Client: The target is the energy transducer TonB from Gammaproteobacteria.

Target sequence: MLKKQLILVIATLVVSGCASTKAPDEYTNLTVTQNELQSAKWQQLQRFVARYPISAASSSIDGCATVEYVITPQNEIKDLRIVTASHRDFADVVKKVVLRWKWSALPKNIIAQPVKTQTRFEFCLDKPNQPCALNIPVHACPGEDVLYSIGSVVKR

Starting minibinder: RKFKEFLERYKDLKSDDLTITAMEEEVKEDDDGNKYYLYSLDFKYKGKIFNATEIVYDDDDDQ

Modelled complex:
């Protein structure tokens, strides 16, 4: 009479590789929706525009910047990055502006799934005979959702 | 004449398609201690969303 115990204790490989699939790069494969914030469903979001950076205005620098970001159904902003910027000062200000919009004041679940979108900011220096609001600038930044920052400096 | 002059620049846009959504005047100081005025106007015009920012160095220093 012989006992043969083969207990293969398969150490259960608990791949609890942090079931968090919400790592910062999880949205990399989302396709950009160019006009997301122009849709009427976002009408409660009042988007203020970047103030023209003083240093750029004082140096007579105009241009553009495009920021890309993911909006979640909970109105969180994720994976914010600069796609293109003609100047660092424009890149810096547009990132801050998008984050400062009042996302948390909106109703949740305006969107059912995360959406990646872009916002382009055009920076135009106002001139007496060529007001920017009447002579809309077009720089080489991508994005169909455009906001316009007008700047001027007056010395007396 | 400073803030009022700034607003006057945009009065000709005050047609059917202009909506002013905010305006602000600030007195600020740069890193060198020079005072300046910052004027800001948020508006919509013909379906486009704008901010206009003007920096005015105080000409009262010319007295």
């Amino acid at each position: 009479m012989l006992k043969k115990q083969l207990i293969l204790v398969i150490a259960t490989l608990v791949v609890s590789g942090c079931a968090s699939t919400k790592a910062p790069d999880e949205y990399t494969n989302l396709t950009v929706t160019q006009n997301e914030l122009q849709s009427a469903k976002w009408q409660q979001l009042q988007r203020f525009v970047a103030r023209y950076p003083i240093s750029a205005a004082s140096s007579s620098i105009d241009g553009c910047a495009t920021v890309e970001y993911v909006i979640t159904p909970q109105n969180e902003i994720k994976d914010l990055r600069i796609v293109t910027a003609s100047h660092r000062d424009f890149a810096d200000v547009v990132k801050k502006v998008v984050l400062r919009w009042k996302w948390s004041a909106l109703p949740k679940n305006i969107i059912a799934q995360p959406v990646k979108t872009q916002t382009r900011f055009e920076f135009c220096l106002d001139k007496p005979n060529q007001p920017c609001a009447l002579n809309i600038p077009v720089h080489a930044c991508p994005g169909e959702d455009v906001l316009y920052s007008i700047g001027s400096v007056v010395k007396r | 004449r400073k803030f009022k002059e700034f607003l006057e620049r945009y009065k000709d846009l005050k047609s059917d398609d202009l909506t002013i959504t905010a305006m602000e005047e600030e007195v600020k100081e740069d890193d060198d201690g020079n005072k300046y005025y910052l004027y800001s106007l948020d508006f919509k015009y013909k379906g486009k969303i704008f901010n206009a920012t003007e920096i005015v160095y105080d000409d009262d220093d010319d007295q």

Consultant: All structures and outcomes here are computed predictions rather than measurements.

Client: Suppose the starting binder, our baseline, acquires p.Glu24Leu and p.Glu54Pro. Which way does binding move?

Consultant: Sharply downward, the predictions say. Binder Glu24 normally forms a salt bridge with TonB Arg51, and binder Glu54 hydrogen-bonds to TonB Ser152. The variant has no reliable modelled placement, but proline plausibly distorts the binder's third strand, which pairs with TonB.

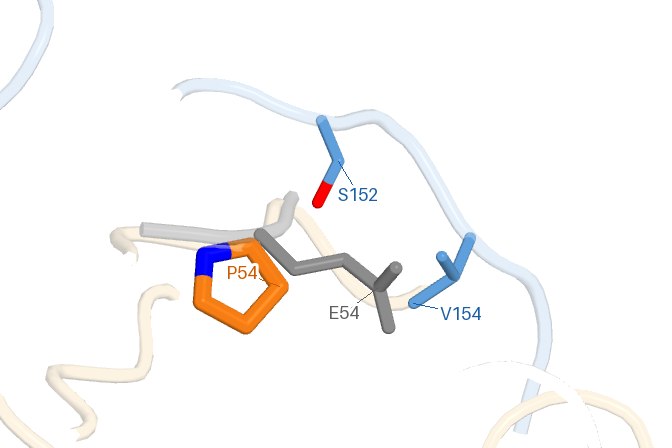
The p.Glu54Pro swap beside TonB Ser152 and Val154, with the old side chain gray, the new orange and target residues blue. The close-ups each come from a single predicted structure, whose polar contacts are dashed; the text goes by what most predictions agree on, which may be fewer bonds.

Client: With p.Glu54Pro and p.Ile55Trp, would binding suffer?

Consultant: Yes, predicted binding suffers badly. Binder Pro54 only grazes TonB Ser152. Binder Trp55 still meets TonB Ile54, but loses isoleucine's contact with Val153 and backbone hydrogen bonds to Ser152 and Val154. Either swap could be disrupting the strand pairing.

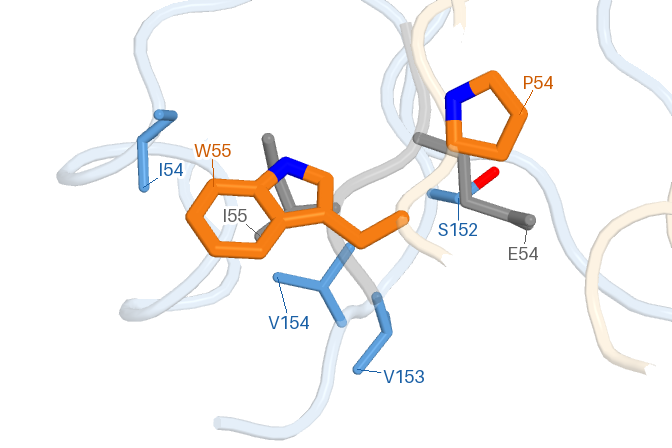
The p.Ile55Trp and p.Glu54Pro swaps near TonB Ile54, Ser152, Val153 and Val154.

Client: What happens when the binder carries p.Ile49Leu?

Consultant: Predicted binding stays level, so the baseline stands. This third-strand residue loses TonB Val49 but keeps Leu147 and its backbone bond to Tyr148, suggesting that a similar hydrophobic side chain suffices.

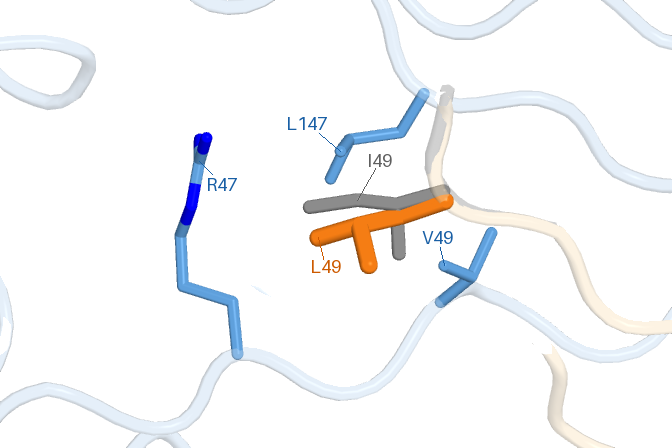
The p.Ile49Leu swap near TonB Arg47, Val49 and Leu147.

Client: Which direction would binding take with p.Leu38Gln?

Consultant: It is expected to stay flat. The second-strand leucine only brushes TonB Arg51 and Ile54, and glutamine brushes just Arg51, so there seems little to lose.

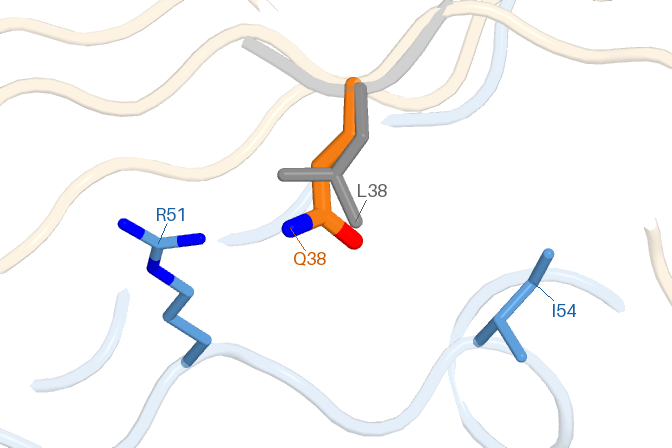
The p.Leu38Gln swap beside TonB Arg51 and Ile54.

Client: Would binding suffer under p.Leu13Ala and p.Phe50Gln?

Consultant: Yes, in the predictions. In the binder's helix, alanine gives up leucine's contacts with TonB Ala133 and Leu134. On the third strand, glutamine keeps TonB Tyr148 and hydrogen-bonds to Asn135, but loses phenylalanine's contacts with Ala133, Ile136 and Ile150. Reduced hydrophobic contact at either site is the likely cost.

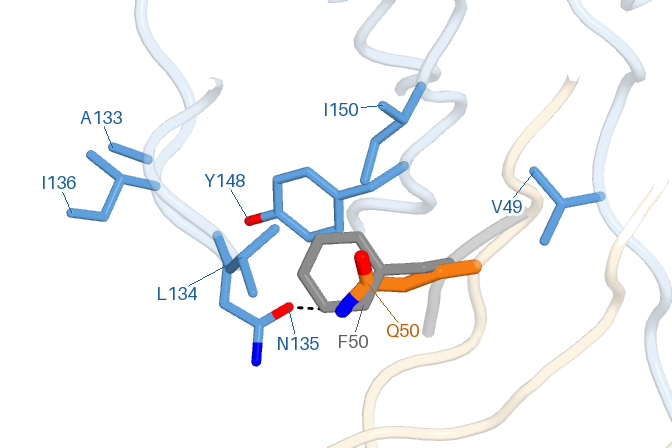
The p.Phe50Gln swap among TonB Ala133, Asn135, Ile136, Tyr148 and Ile150.

Client: What becomes of binding with p.Arg1Phe and p.Glu54Lys?

Consultant: Computed binding stays level. Neither side chain at binder position 1 steadily touches TonB. Binder Lys54 loses glutamate's hydrogen bond and only skims TonB Ser152 and Val154. Glutamate thus looks dispensable, supporting a backbone explanation for the proline rounds.

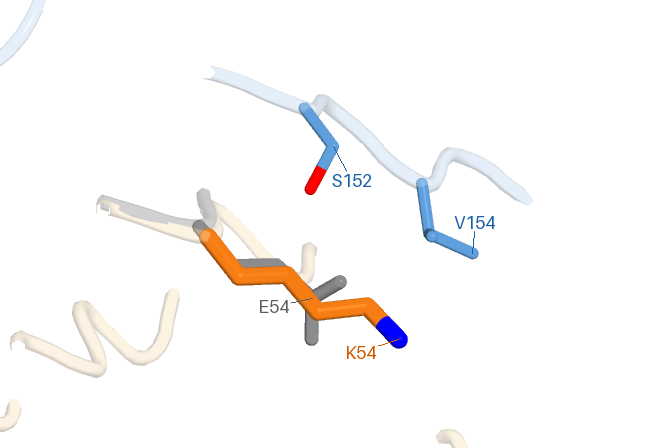
The p.Glu54Lys swap beside TonB Ser152 and Val154.

Client: If the baseline acquires p.Glu26Met and p.Asp62Glu, where does binding go?

Consultant: Nowhere much, by prediction. Methionine on the first strand trades a salt bridge with TonB Arg51 for a faint touch, perhaps tolerated because binder Glu24 still supplies one. Binder loop position 62 makes no lasting contact either way.

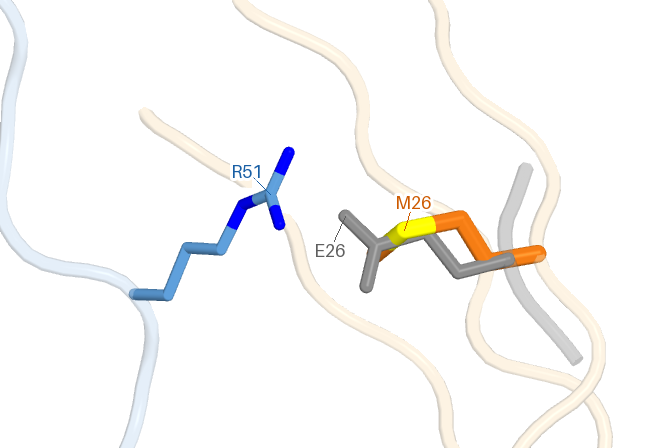
The p.Glu26Met swap beside TonB Arg51.

Client: Would p.Phe43Leu with p.Asn51His hurt binding?

Consultant: Yes, a large loss is predicted. On the second strand, leucine scarcely reaches TonB Ala133, where phenylalanine rests. Binder His51 keeps asparagine's contacts, but binder Glu24 loses its salt bridge to TonB Arg51. The bulkier ring may disturb that arginine, though neither swap is isolated.

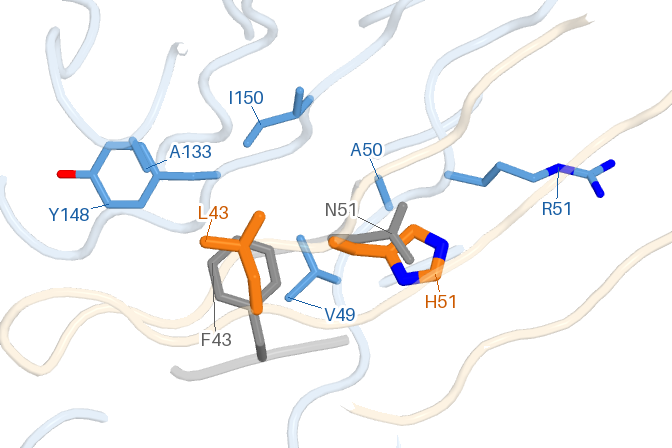
The p.Asn51His and p.Phe43Leu swaps near TonB Val49, Arg51, Ala133 and Ile150.

Client: What happens with p.Lys14Phe?

Consultant: Predicted binding improves, and this becomes the baseline. Lysine at this helix position has no steady target contact, whereas phenylalanine lies against TonB Ala133. Binder Tyr10 also gains TonB Ile150. Although some other contacts lapse, the ring probably covers this nonpolar patch better.

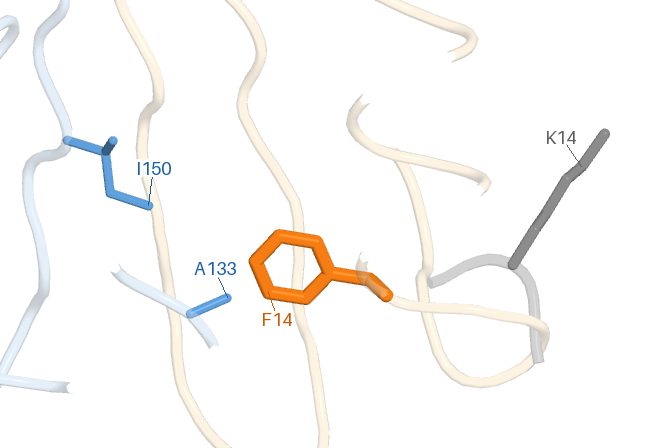
The p.Lys14Phe swap near TonB Ala133 and Ile150, with the old binder overlaid on the new pose.

Client: Give that baseline p.Glu26Val and p.Val56Trp. Which way does binding move?

Consultant: Downward, as modelled. Binder Val26 loses the salt bridge to TonB Arg51, while binder Trp56 keeps TonB Val154 but loses Arg156. Backbone bonds from binder Tyr57 and Asp59 to TonB Arg156 also vanish. Since methionine is tolerated at 26, tryptophan's bulk is a plausible but unproven cause.

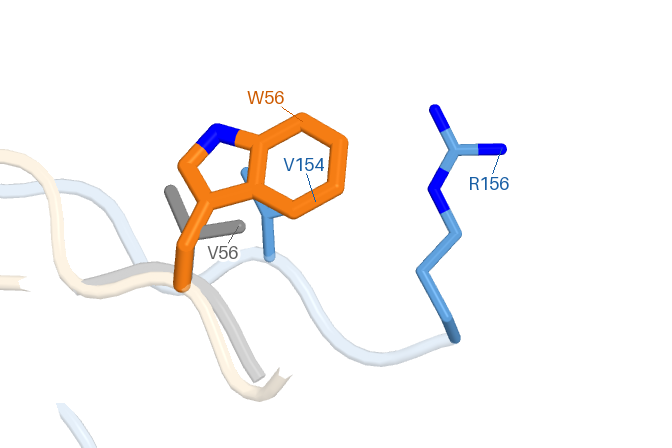
The p.Val56Trp swap beside TonB Val154 and Arg156.

Client: Would binding suffer with p.Glu24Asp and p.Glu54Trp?

Consultant: No, it is predicted to hold steady, leaving the baseline unchanged. Binder Asp24 preserves the charge and the salt bridge to TonB Arg51. Binder Trp54 leans against TonB Ser152, replacing glutamate's hydrogen bond there and its contact with Val154.

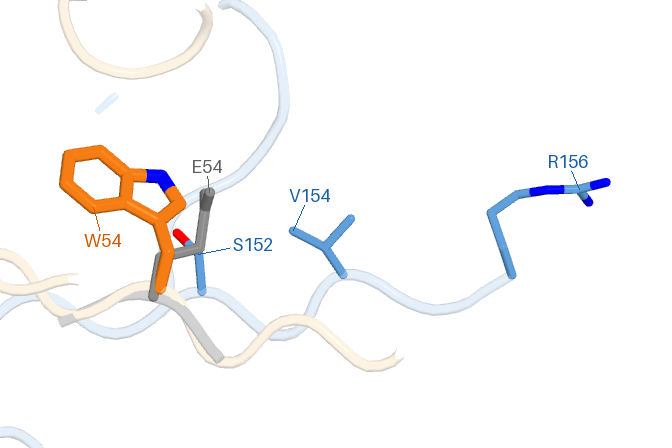
The p.Glu54Trp swap near TonB Ser152, Val154 and Arg156.

Client: How does binding fare with p.Asn51His and p.Val56Leu?

Consultant: It is expected to deteriorate. Both third-strand residues keep their partners, and histidine adds TonB Ala50, so their own contacts don't explain it. Binder Ser40 does lose its hydrogen bond to TonB Arg51, again hinting at disturbance around that arginine.

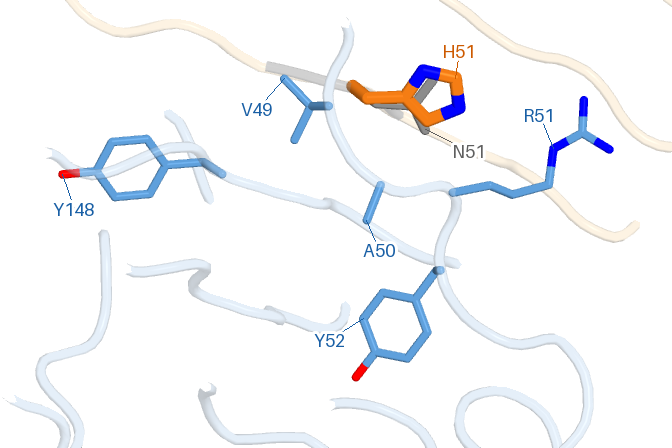
The p.Asn51His swap near TonB Val49, Ala50 and Arg51.

Client: Where would p.Ile55Arg take binding?

Consultant: Downward, by prediction. Isoleucine sits against TonB Ile54 and Val153, with backbone bonds to Ser152 and Val154. Arginine loses those bonds and merely grazes TonB Ile54, Ser58 and Val154. A charge seems ill suited to this hydrophobic spot.

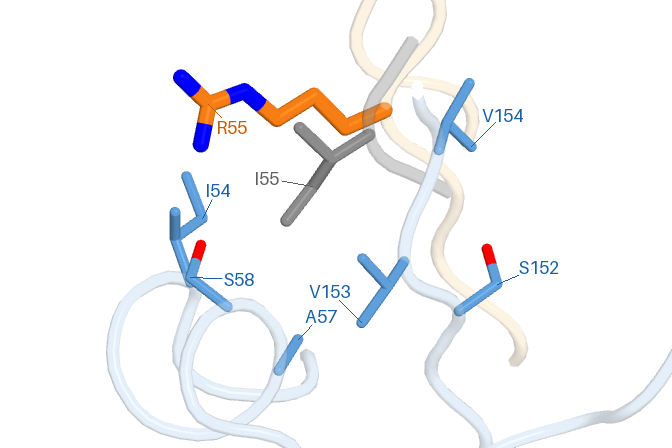
The p.Ile55Arg swap near TonB Ile54, Ser58, Val153 and Val154.

Client: If p.Ala52Leu and p.Ile55Val were made, would binding suffer?

Consultant: Yes, the predicted drop is large. Binder Leu52 presses on TonB Ile150, which alanine hardly reaches in this baseline. Binder Val55 keeps its backbone bonds and TonB Ile54 but loses Val153. Crowding at 52 or underfilling at 55 could be responsible.

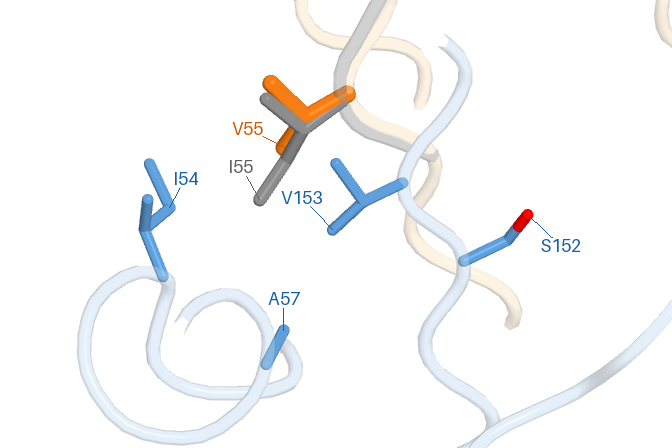
The p.Ile55Val swap near TonB Ile54, Ala57, Ser152 and Val153.

Client: What happens when the binder carries p.Asn51Asp?

Consultant: Modelled binding deteriorates. Aspartate keeps asparagine's contacts with TonB Val49 and Arg51 and its backbone bonds to Tyr148 and Ile150, yet gains no salt bridge. Binder Ser40 loses its bond to TonB Arg51, and binder Tyr10 leaves TonB Ile150. A small neutral amide apparently fits these surroundings better.

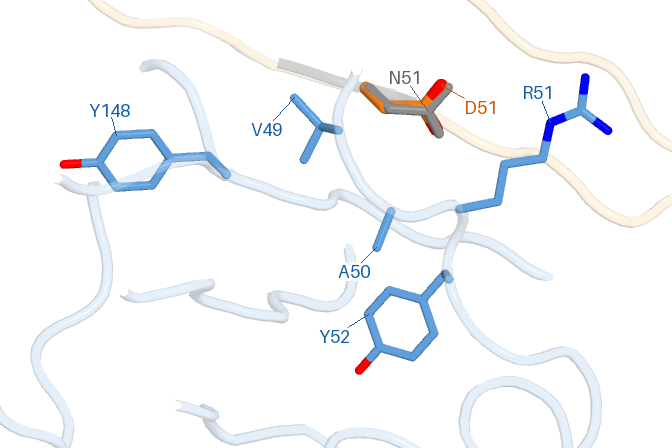
The p.Asn51Asp swap near TonB Val49, Arg51 and Tyr148.

Client: Suppose the baseline acquires p.Phe50Tyr and p.Ile55Phe. Which way does binding move?

Consultant: Upward, the predictions say, and both join the baseline. Binder Phe55 keeps its backbone bonds and TonB Ile54, exchanging Val153 for Tyr52 and Ala57. Binder Tyr50 retains TonB Ile136 and Tyr148 but loses Ile150. Phenylalanine's reach toward TonB's helix may help, though the swaps' effects cannot be separated.

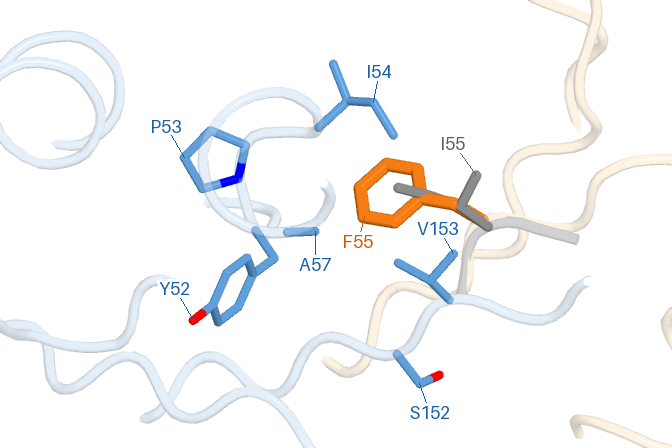
The p.Ile55Phe swap among TonB Tyr52, Ile54, Ala57 and Val153.

Client: Would binding suffer with p.Tyr10Arg?

Consultant: Yes, it is predicted to weaken. This helix residue trades contact with TonB Ile150 for a salt bridge to Asp126, contact with Pro131 and a hydrogen bond to the Cys132 backbone. Meanwhile, binder Phe14 leaves TonB Ala133, and binder Ile49 loses its backbone bond to TonB Tyr148. Those losses seem to outweigh the polar gains.

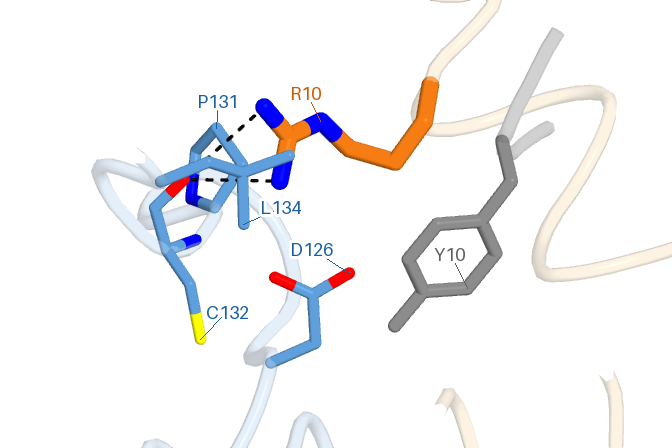
The p.Tyr10Arg swap near TonB Asp126, Pro131 and Cys132, with the old binder overlaid on the new pose.

Client: Which design comes out best?

Consultant: The one carrying p.Lys14Phe, p.Phe50Tyr and p.Ile55Phe. It is predicted to bind better than the start, with a confidently modelled interface.

Its sequence: RKFKEFLERYKDLFSDDLTITAMEEEVKEDDDGNKYYLYSLDFKYKGKIYNATEFVYDDDDDQ

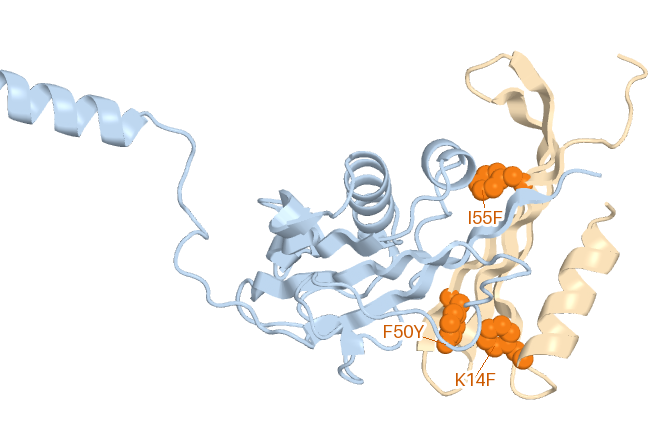
The whole final complex, with TonB pale blue, the binder pale orange and side chains differing from the start as orange spheres.

Client: So what does TonB want from a binder?

Consultant: The predictions favor an intact strand whose backbone, at binder positions 49, 51, 53, 55 and 57, pairs with TonB from Tyr148 to Val154. Along the binder strand they favor isoleucine or leucine at 49, an aromatic at 50, asparagine at 51 and a sizeable hydrophobe at 55, with Phe55 and Tyr50 together doing best. In the binder's helix, they favor Tyr10, Leu13 and Phe14 covering TonB Ile150, Leu134 and Ala133. An acid at binder position 24 appears to suit TonB Arg51.

Binder position 54 accepts varied side chains, but the predictions argue against proline there, arginine at 10 or 55, and aspartate at 51. Less certainly, since they appear only in paired swaps, glutamine at 50, histidine at 51, leucine at 52, valine or tryptophan at 55, and extra bulk at 56 are also disfavored.